Mutating a nanobody against a TonB family protein

Target, a TonB family protein from Ponticaulis sp. (possibly a single domain of it): MRFERATGVPVRAPIVEYPHRALTRGIEGDCEVSFSIDAAGRPFGVSASCTDEIFARSSARAVEQTLFAAPVRNGVPVGQGNLVYPIQYRLED

Starting nanobody, with both chains numbered sequentially: QVQLVESGGGLVQAGGSLKVSCAASGRSISTYAMAWFRQAPGKEREFVSGIGRFGKTNYADSVKGRFTISRDNTKNTVSLQMDSLKPEDTAVYYCAAVDLPLFSEDNAGDYDYWGQGTQVTVSS

Folding the sequences together gives this model.
Amino acid sequence: MRFERATGVPVRAPIVEYPHRALTRGIEGDCEVSFSIDAAGRPFGVSASCTDEIFARSSARAVEQTLFAAPVRNGVPVGQGNLVYPIQYRLED
Amino acid sequence: QVQLVESGGGLVQAGGSLKVSCAASGRSISTYAMAWFRQAPGKEREFVSGIGRFGKTNYADSVKGRFTISRDNTKNTVSLQMDSLKPEDTAVYYCAAVDLPLFSEDNAGDYDYWGQGTQVTVSS
């Protein structure tokens, strides 16, 4: 049984900023960002689901500001829905 | 890598309920996004439900409000509670997993690990 992988890739890794309020309060967390991309690879419908709400806006913004390489079908770029990107927030020693 | 084994399928009357389970071995599922797909005879495999690494759930429109996906990382299992079953829910149900950062939740081709499937049959 064979399935074609259709997932686009980011042109560059999403740039994630640690929320200042979380950094100063020592809060760590995880997010999954759900979104779609159009045929130009631009994200839309971006929604973050996080272990702590403090990370939701930063995570959504990271994906919103990222350009993805749209999948190509029959030589033509097409949009793609139901994409998921995980973001982890960890404090270093 | 991870091996997935489904169980809990069977015959049930329309309007009834059934729970299917997916037991994982070889690796912890804590780093995997998990999903259920189903395939009826003569049809393409279709997305049913997914659950992210951190518990975010998603459902195909045809099952929303009737099916509930859950994961238990300590038991290394994923379950699908299916309520208000209809004959059109009849299919082989497959558990799937992916540990890549970017993937399309409803695209079977993006999932790298699959179980053998469990048959669910809903009679009138």

Every structure and every effect on binding described here comes from computation, not experiment.

1. F103N+D110Y changes CDR3 of the starting design, the first incumbent (the best design so far). Binder Phe103 rests on target Val84, their backbones hydrogen-bonded, and binder Asp110 hydrogen-bonds to target Arg5 and Ala6. Does predicted binding go up, down or stay flat? Result: Down. The mutant cannot be placed reliably on the target. Losing either the ring or the acid could be responsible.

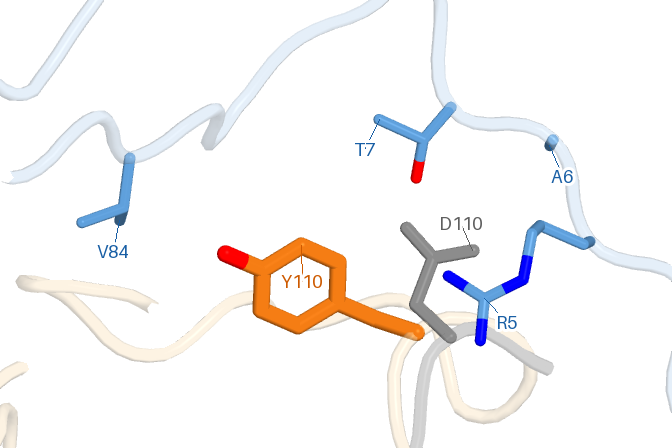
D110Y overlaid on the earlier pose near target Arg5, Ala6 and Thr7, with the old side chain gray, the new one orange and target residues blue. Only one of the repeated predictions is pictured each time, with dashes for its possible hydrogen bonds; the text goes by what most predictions agree on, which may be fewer bonds.

2. F54L+F103Y alters CDR2 and CDR3. Binder Phe54 lies against target Asp30, Cys31, Glu32 and Thr51, and Phe103 against target Val84. Is the mutant predicted to bind worse than the incumbent? Result: No, far better, and it becomes the incumbent. Leu54 and Tyr103 keep their predecessors' partners, so the contacts do not explain the gain, and neither mutation can take sole credit.

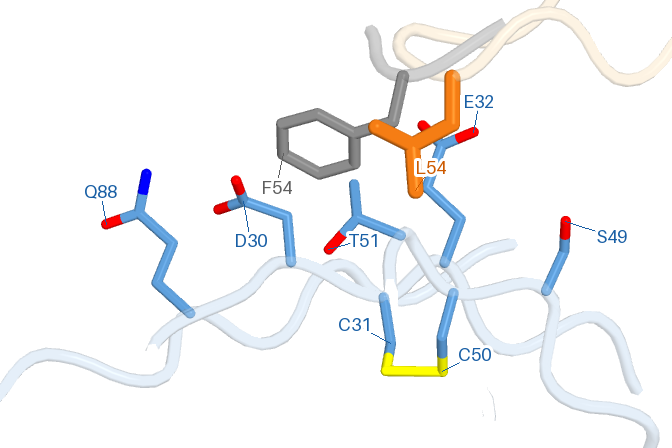
F54L beside target Asp30, Cys31, Glu32 and Thr51.

3. Y103E puts an acid where the binder's tyrosine lies along target Val84. Would it hurt the modelled grip? Result: Yes, severely. No dependable binding arrangement emerges. Glutamate probably covers valine poorly and may be repelled by nearby target Glu32.

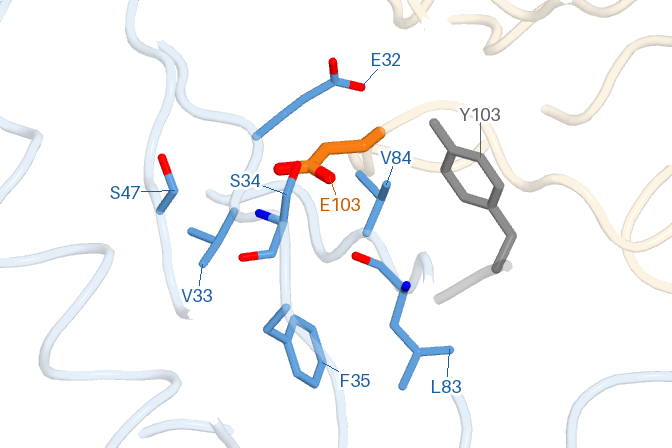
Y103E overlaid on the earlier pose near target Glu32, Ser34 and Val84.

4. G109K adds a side chain to a CDR3 glycine whose backbone hydrogen-bonds to target Arg5. Is predicted binding up, down or flat? Result: Flat, so the incumbent stays. Lys109 only grazes Arg5, and binder Leu102 loses contact with target Leu83. These losses seem to cost little.

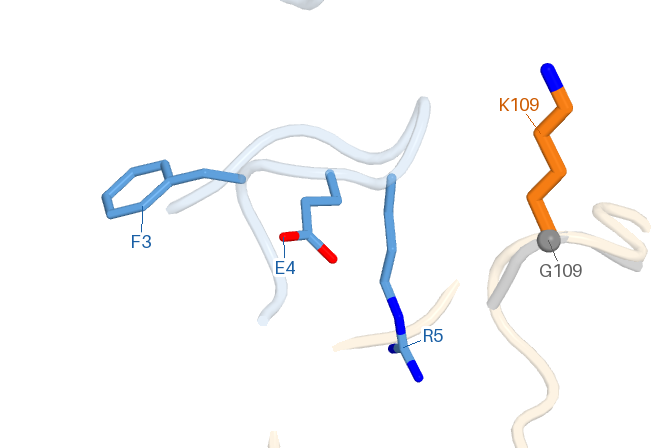
G109K near target Phe3, Glu4 and Arg5.

5. Y103R swaps the binder's ring on target Val84 for a long, basic side chain. Is this expected to be a worse binder than the incumbent? Result: Yes, it is worse. Arg103 keeps the Val84 contacts and forms a salt bridge with target Glu32, but binder Ser104 loses its hydrogen bond to target Gly81. The charge pair apparently cannot make up for the ring.

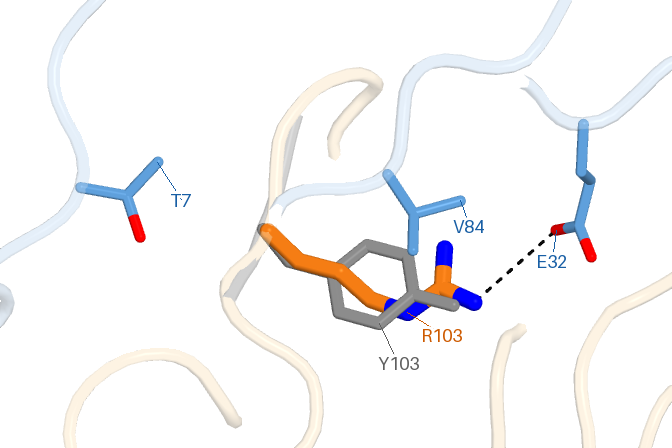
Y103R with target Thr7, Glu32 and Val84.

6. Y103V places a small hydrophobic residue where the binder's tyrosine meets target Val84. Would the predicted hold suffer? Result: Yes, greatly. The model finds no convincing placement. Hydrophobic character alone seems insufficient, perhaps because valine lacks the ring's reach and breadth.

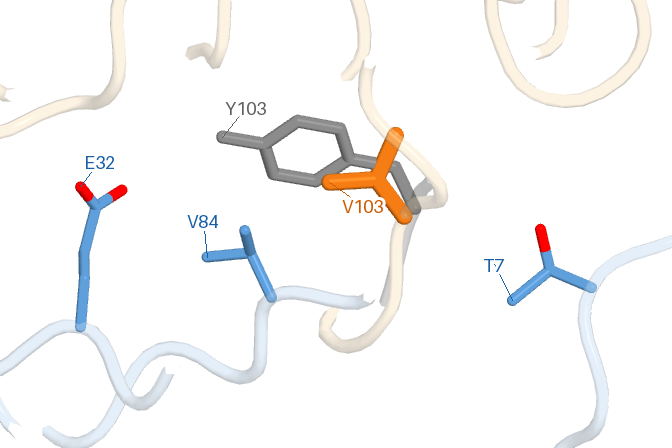
Y103V near target Thr7, Glu32 and Val84.

7. E105R reverses a charge in CDR3. Binder Glu105 touches target Asn82 and Val84 and pairs backbones with Asn82. Is computed binding up, down or flat? Result: Up by a wide margin, making this the incumbent. Arg105 keeps the backbone bond and the Val84 contact and adds a hydrogen bond to target Ser34. Its long side chain, tipped with hydrogen-bond donors, probably helps by reaching this additional strand.

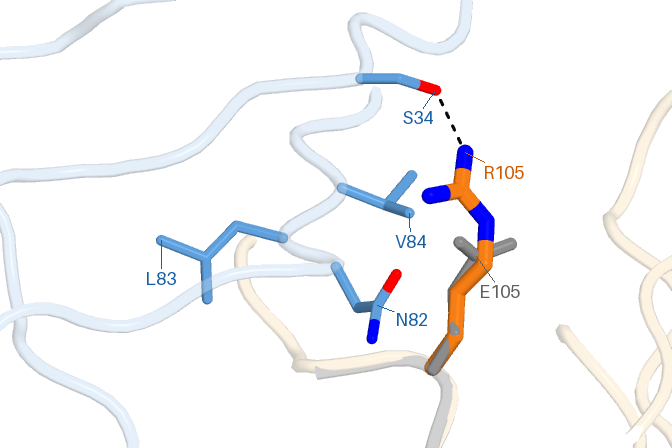
E105R with target Ser34, Asn82 and Val84.

8. G52S+R105K changes the binder's CDR2 Gly52, which just brushes target Glu32, and Arg105, which bonds to target Ser34 and Asn82. Is the mutant predicted to bind worse? Result: Yes, it falls behind the incumbent. Ser52 hydrogen-bonds to Glu32, but binder Arg53 loses its salt bridge there, and Lys105 misses Ser34. Binder Leu54 and Asp110 also lose packing. Either mutation could be responsible, though positive charge alone evidently does not secure the Ser34 bond.

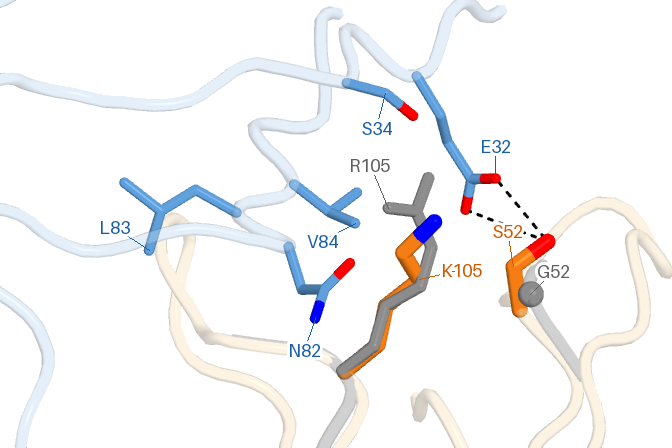
G52S+R105K with target Glu32, Ser34, Asn82 and Val84.

9. L100G+L102W resizes two CDR3 leucines. Leu100 skims target Arg5 and Pro86, while Leu102 nestles among target Thr7, Phe35, Phe68 and Tyr85. Would this hurt the modelled grip? Result: Yes, it weakens. Trp102 touches target Pro10 and Tyr85 but neither phenylalanine, and binder Arg45 and Ala108 leave target Phe3. Tryptophan may be too bulky for this hydrophobic site, although Gly100 could also loosen the loop.

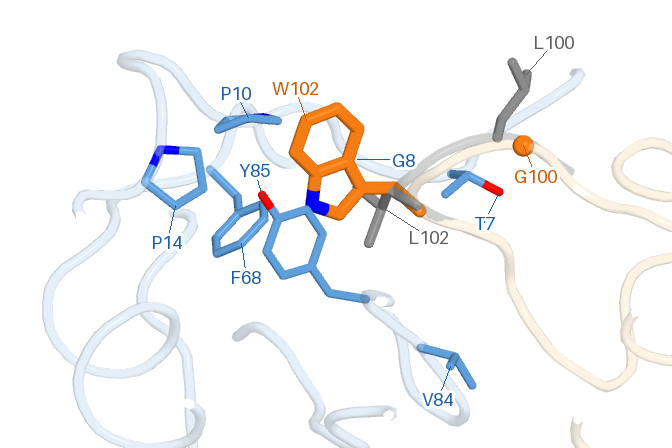
L100G+L102W near target Pro10, Phe68 and Tyr85.

10. L54S makes a CDR2 residue small and polar. Binder Leu54 covers target Asp30, Cys31, Glu32, Cys50 and Thr51. Is predicted binding up, down or flat? Result: Sharply down. Ser54 hydrogen-bonds to Glu32 and binder Lys56 gains contact with target Ser49, but the leucine's packing is gone. This patch seems to need nonpolar cover despite its acidic residues.

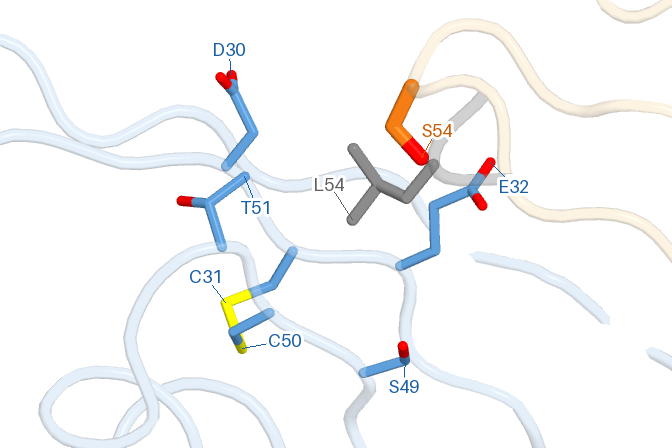
L54S beside target Asp30, Cys31, Glu32 and Thr51.

11. Y103D puts a short acid in place of the binder's ring on target Val84. Is it expected to bind worse than the incumbent? Result: Yes, far worse, with no trustworthy model of the complex. As with glutamate, lost packing and a negative charge near target Glu32 are plausible causes.

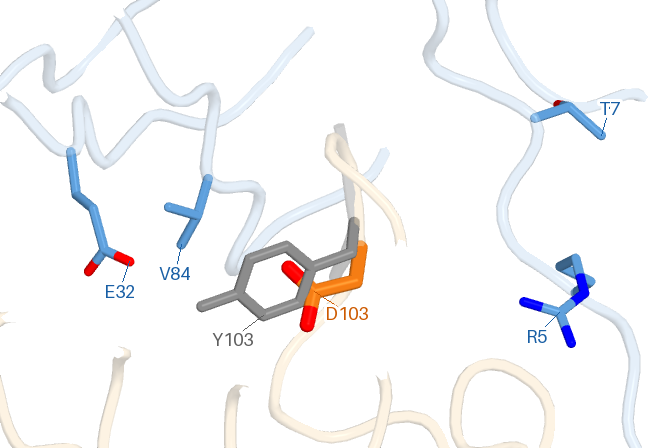
Y103D near target Arg5, Glu32 and Val84.

12. G109Y+D110I adds hydrophobic bulk to CDR3. Binder Gly109 lightly touches target Phe3, Glu4 and Arg5; Asp110 forms a salt bridge with Arg5 and a hydrogen bond to target Thr7. Would the predicted hold suffer? Result: Yes, badly. Both new residues bond to Arg5 through their backbones, but the salt bridge and Thr7 bond vanish, as do the contacts of binder Arg45 and Ala108 with Phe3. Lost polar pairing, crowding or both may be at fault.

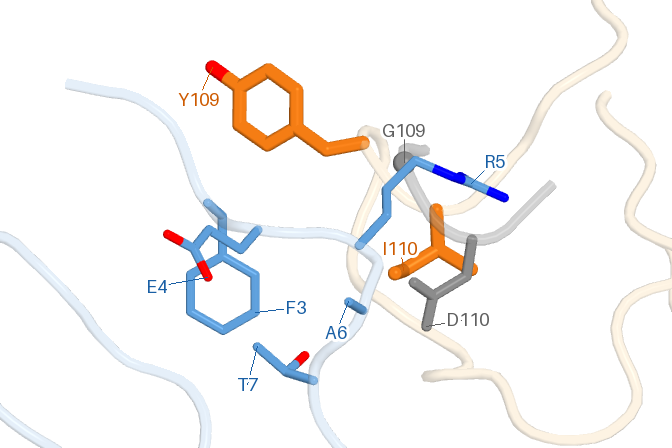
G109Y+D110I beside target Phe3, Arg5 and Thr7.

13. P101L+Y103W changes the binder's CDR3 Pro101, which leans on target Tyr85, and Tyr103, which lies along target Val84. Is computed binding up, down or flat? Result: Far down. Trp103 keeps the Val84 contacts and reaches target Pro86, but Leu101 makes only glancing contact, and binder Asp110 loses packing against target Arg5. The contacts do not clearly explain so large a drop, and the mutations' effects cannot be separated.

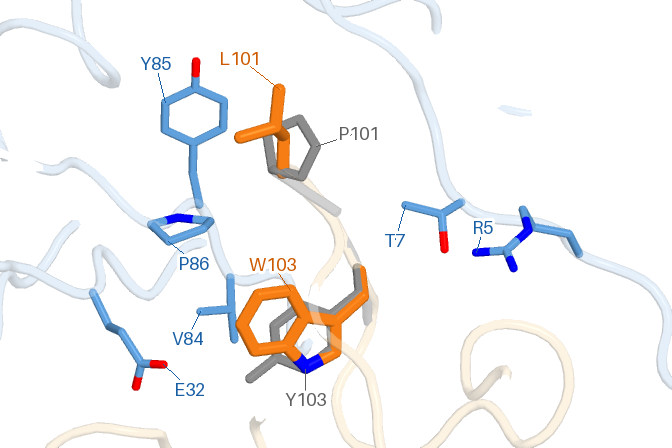
P101L+Y103W with target Val84, Tyr85 and Pro86.

14. G52H puts a ring on the binder's CDR2 glycine, which hardly contacts target Glu32. Is the mutant predicted to bind worse than the incumbent? Result: Yes, much worse. His52 presses against Glu32, and binder Arg53 loses its backbone hydrogen bond to that residue. Ser52 also came with a lost Arg53 interaction, suggesting that side chains here get in the way.

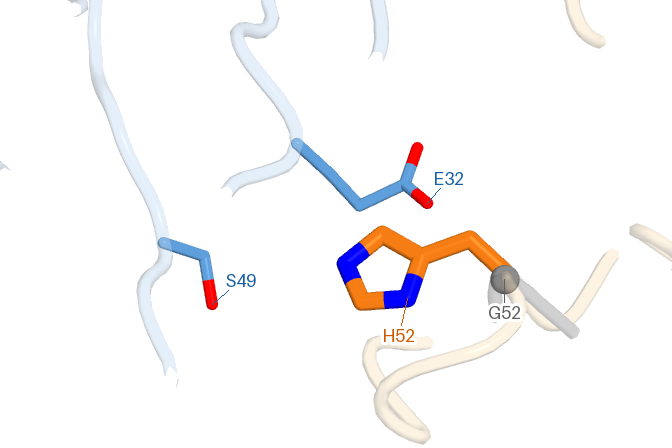
G52H near target Glu32 and Ser49.

15. R105L+D106Y removes two CDR3 charges. Binder Arg105 bonds to target Ser34 and Asn82 and touches Val84, and Asp106 hydrogen-bonds to Asn82. Would this hurt the modelled grip? Result: Yes, heavily. Both new residues lie against Asn82 and the backbone pairing survives, but the Ser34 bond, the Val84 contact and the aspartate's bond are lost. This polar surface probably prefers hydrogen-bonding partners, though each mutation's share is unknown.

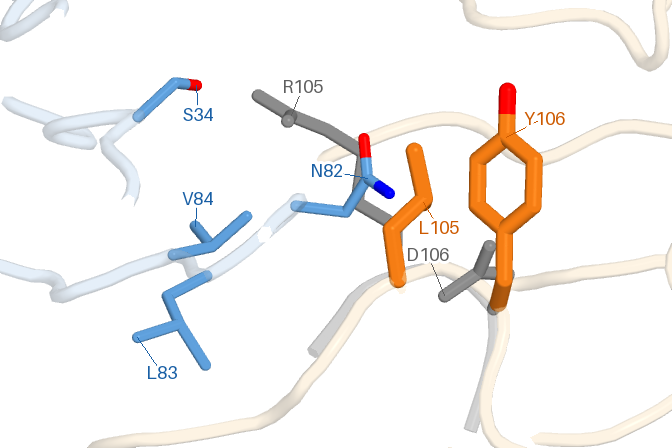
R105L+D106Y with target Ser34, Asn82 and Val84.

16. P101R replaces the binder's proline against target Tyr85 with a flexible, basic residue. Is predicted binding up, down or flat? Result: Up, and the mutant becomes the incumbent. Arg101 sits near target Arg5, normally an unfavorable pairing, and binder Asp110 loses its backbone bond and packing there. However, binder Arg53 gains a salt bridge with target Asp30 and hydrogen bonds to the backbones of target Cys31 and Ile87. The benefit may be indirect, through a shift in how the binder sits.

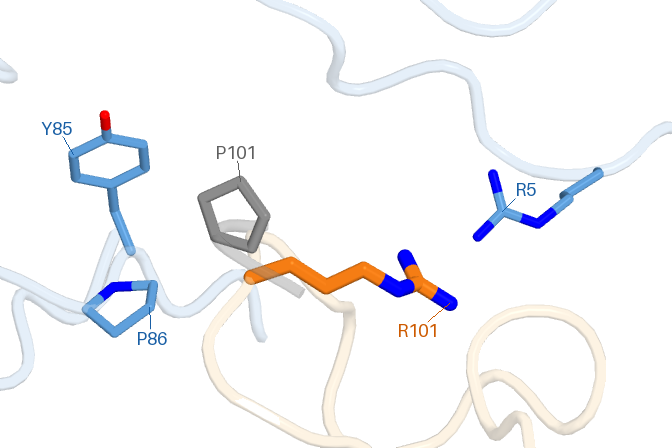
P101R near target Arg5, Tyr85 and Pro86.

17. N107S shortens a CDR3 residue that scarcely touches target Ala6. Is it expected to bind worse than the incumbent? Result: No, about the same, and the incumbent stays. Ser107 only brushes target Ala6 and Gln80, suggesting a peripheral position. New contacts from binder Asp110 to target Thr7 and binder Trp114 to target Phe3 bring no clear benefit.

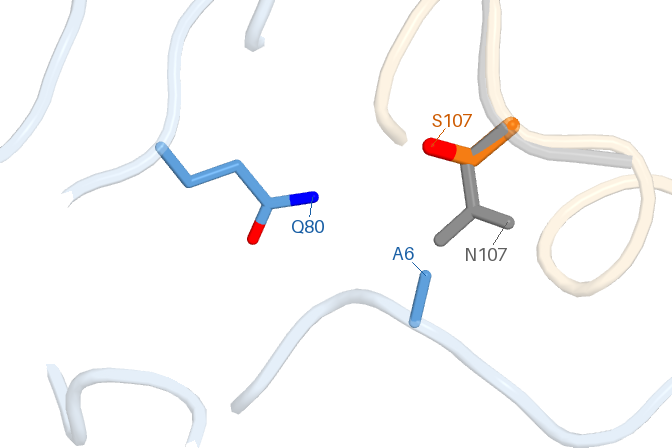
N107S near target Ala6 and Gln80.

The best design carries F54L+P101R+F103Y+E105R. Its interface is modelled with confidence, and it is predicted to bind far better than the start: QVQLVESGGGLVQAGGSLKVSCAASGRSISTYAMAWFRQAPGKEREFVSGIGRLGKTNYADSVKGRFTISRDNTKNTVSLQMDSLKPEDTAVYYCAAVDLRLYSRDNAGDYDYWGQGTQVTVSS

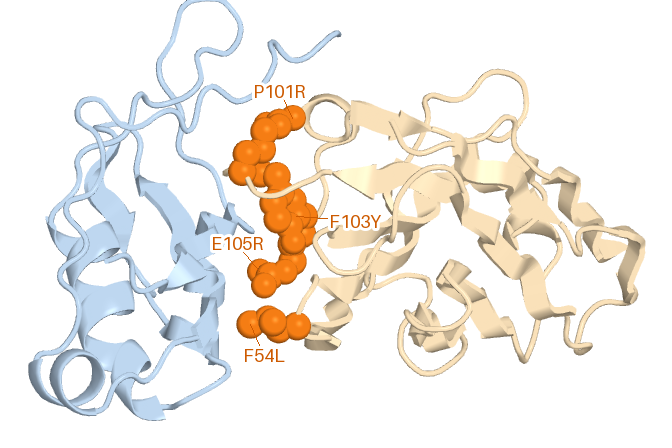
The whole final complex, with the target pale blue, the binder pale orange and side chains that differ from the start as orange spheres.

The predictions favor a CDR3 that pairs its backbone with target Asn82 and Val84. Along that stretch, they favor leucine at binder position 102 against target Phe35, Phe68 and Tyr85, tyrosine at 103 over Val84, arginine at 105 reaching Ser34, and aspartate at 106 bonding to Asn82. The evidence for 102 and 106 comes from paired mutations. Arginine at 101 helps, perhaps indirectly, while 107 and 109 tolerate serine and lysine respectively.

In CDR2, the predictions favor glycine at 52, Arg53 engaging target Asp30 and Glu32, and a nonpolar leucine at 54. They argue against acidic or small side chains at 103, bulk at 52, and trading the packing at 54 or 103 for a polar bond. Hydrophobic replacements at 105 and 106, or at 109 and 110, also fare poorly as pairs.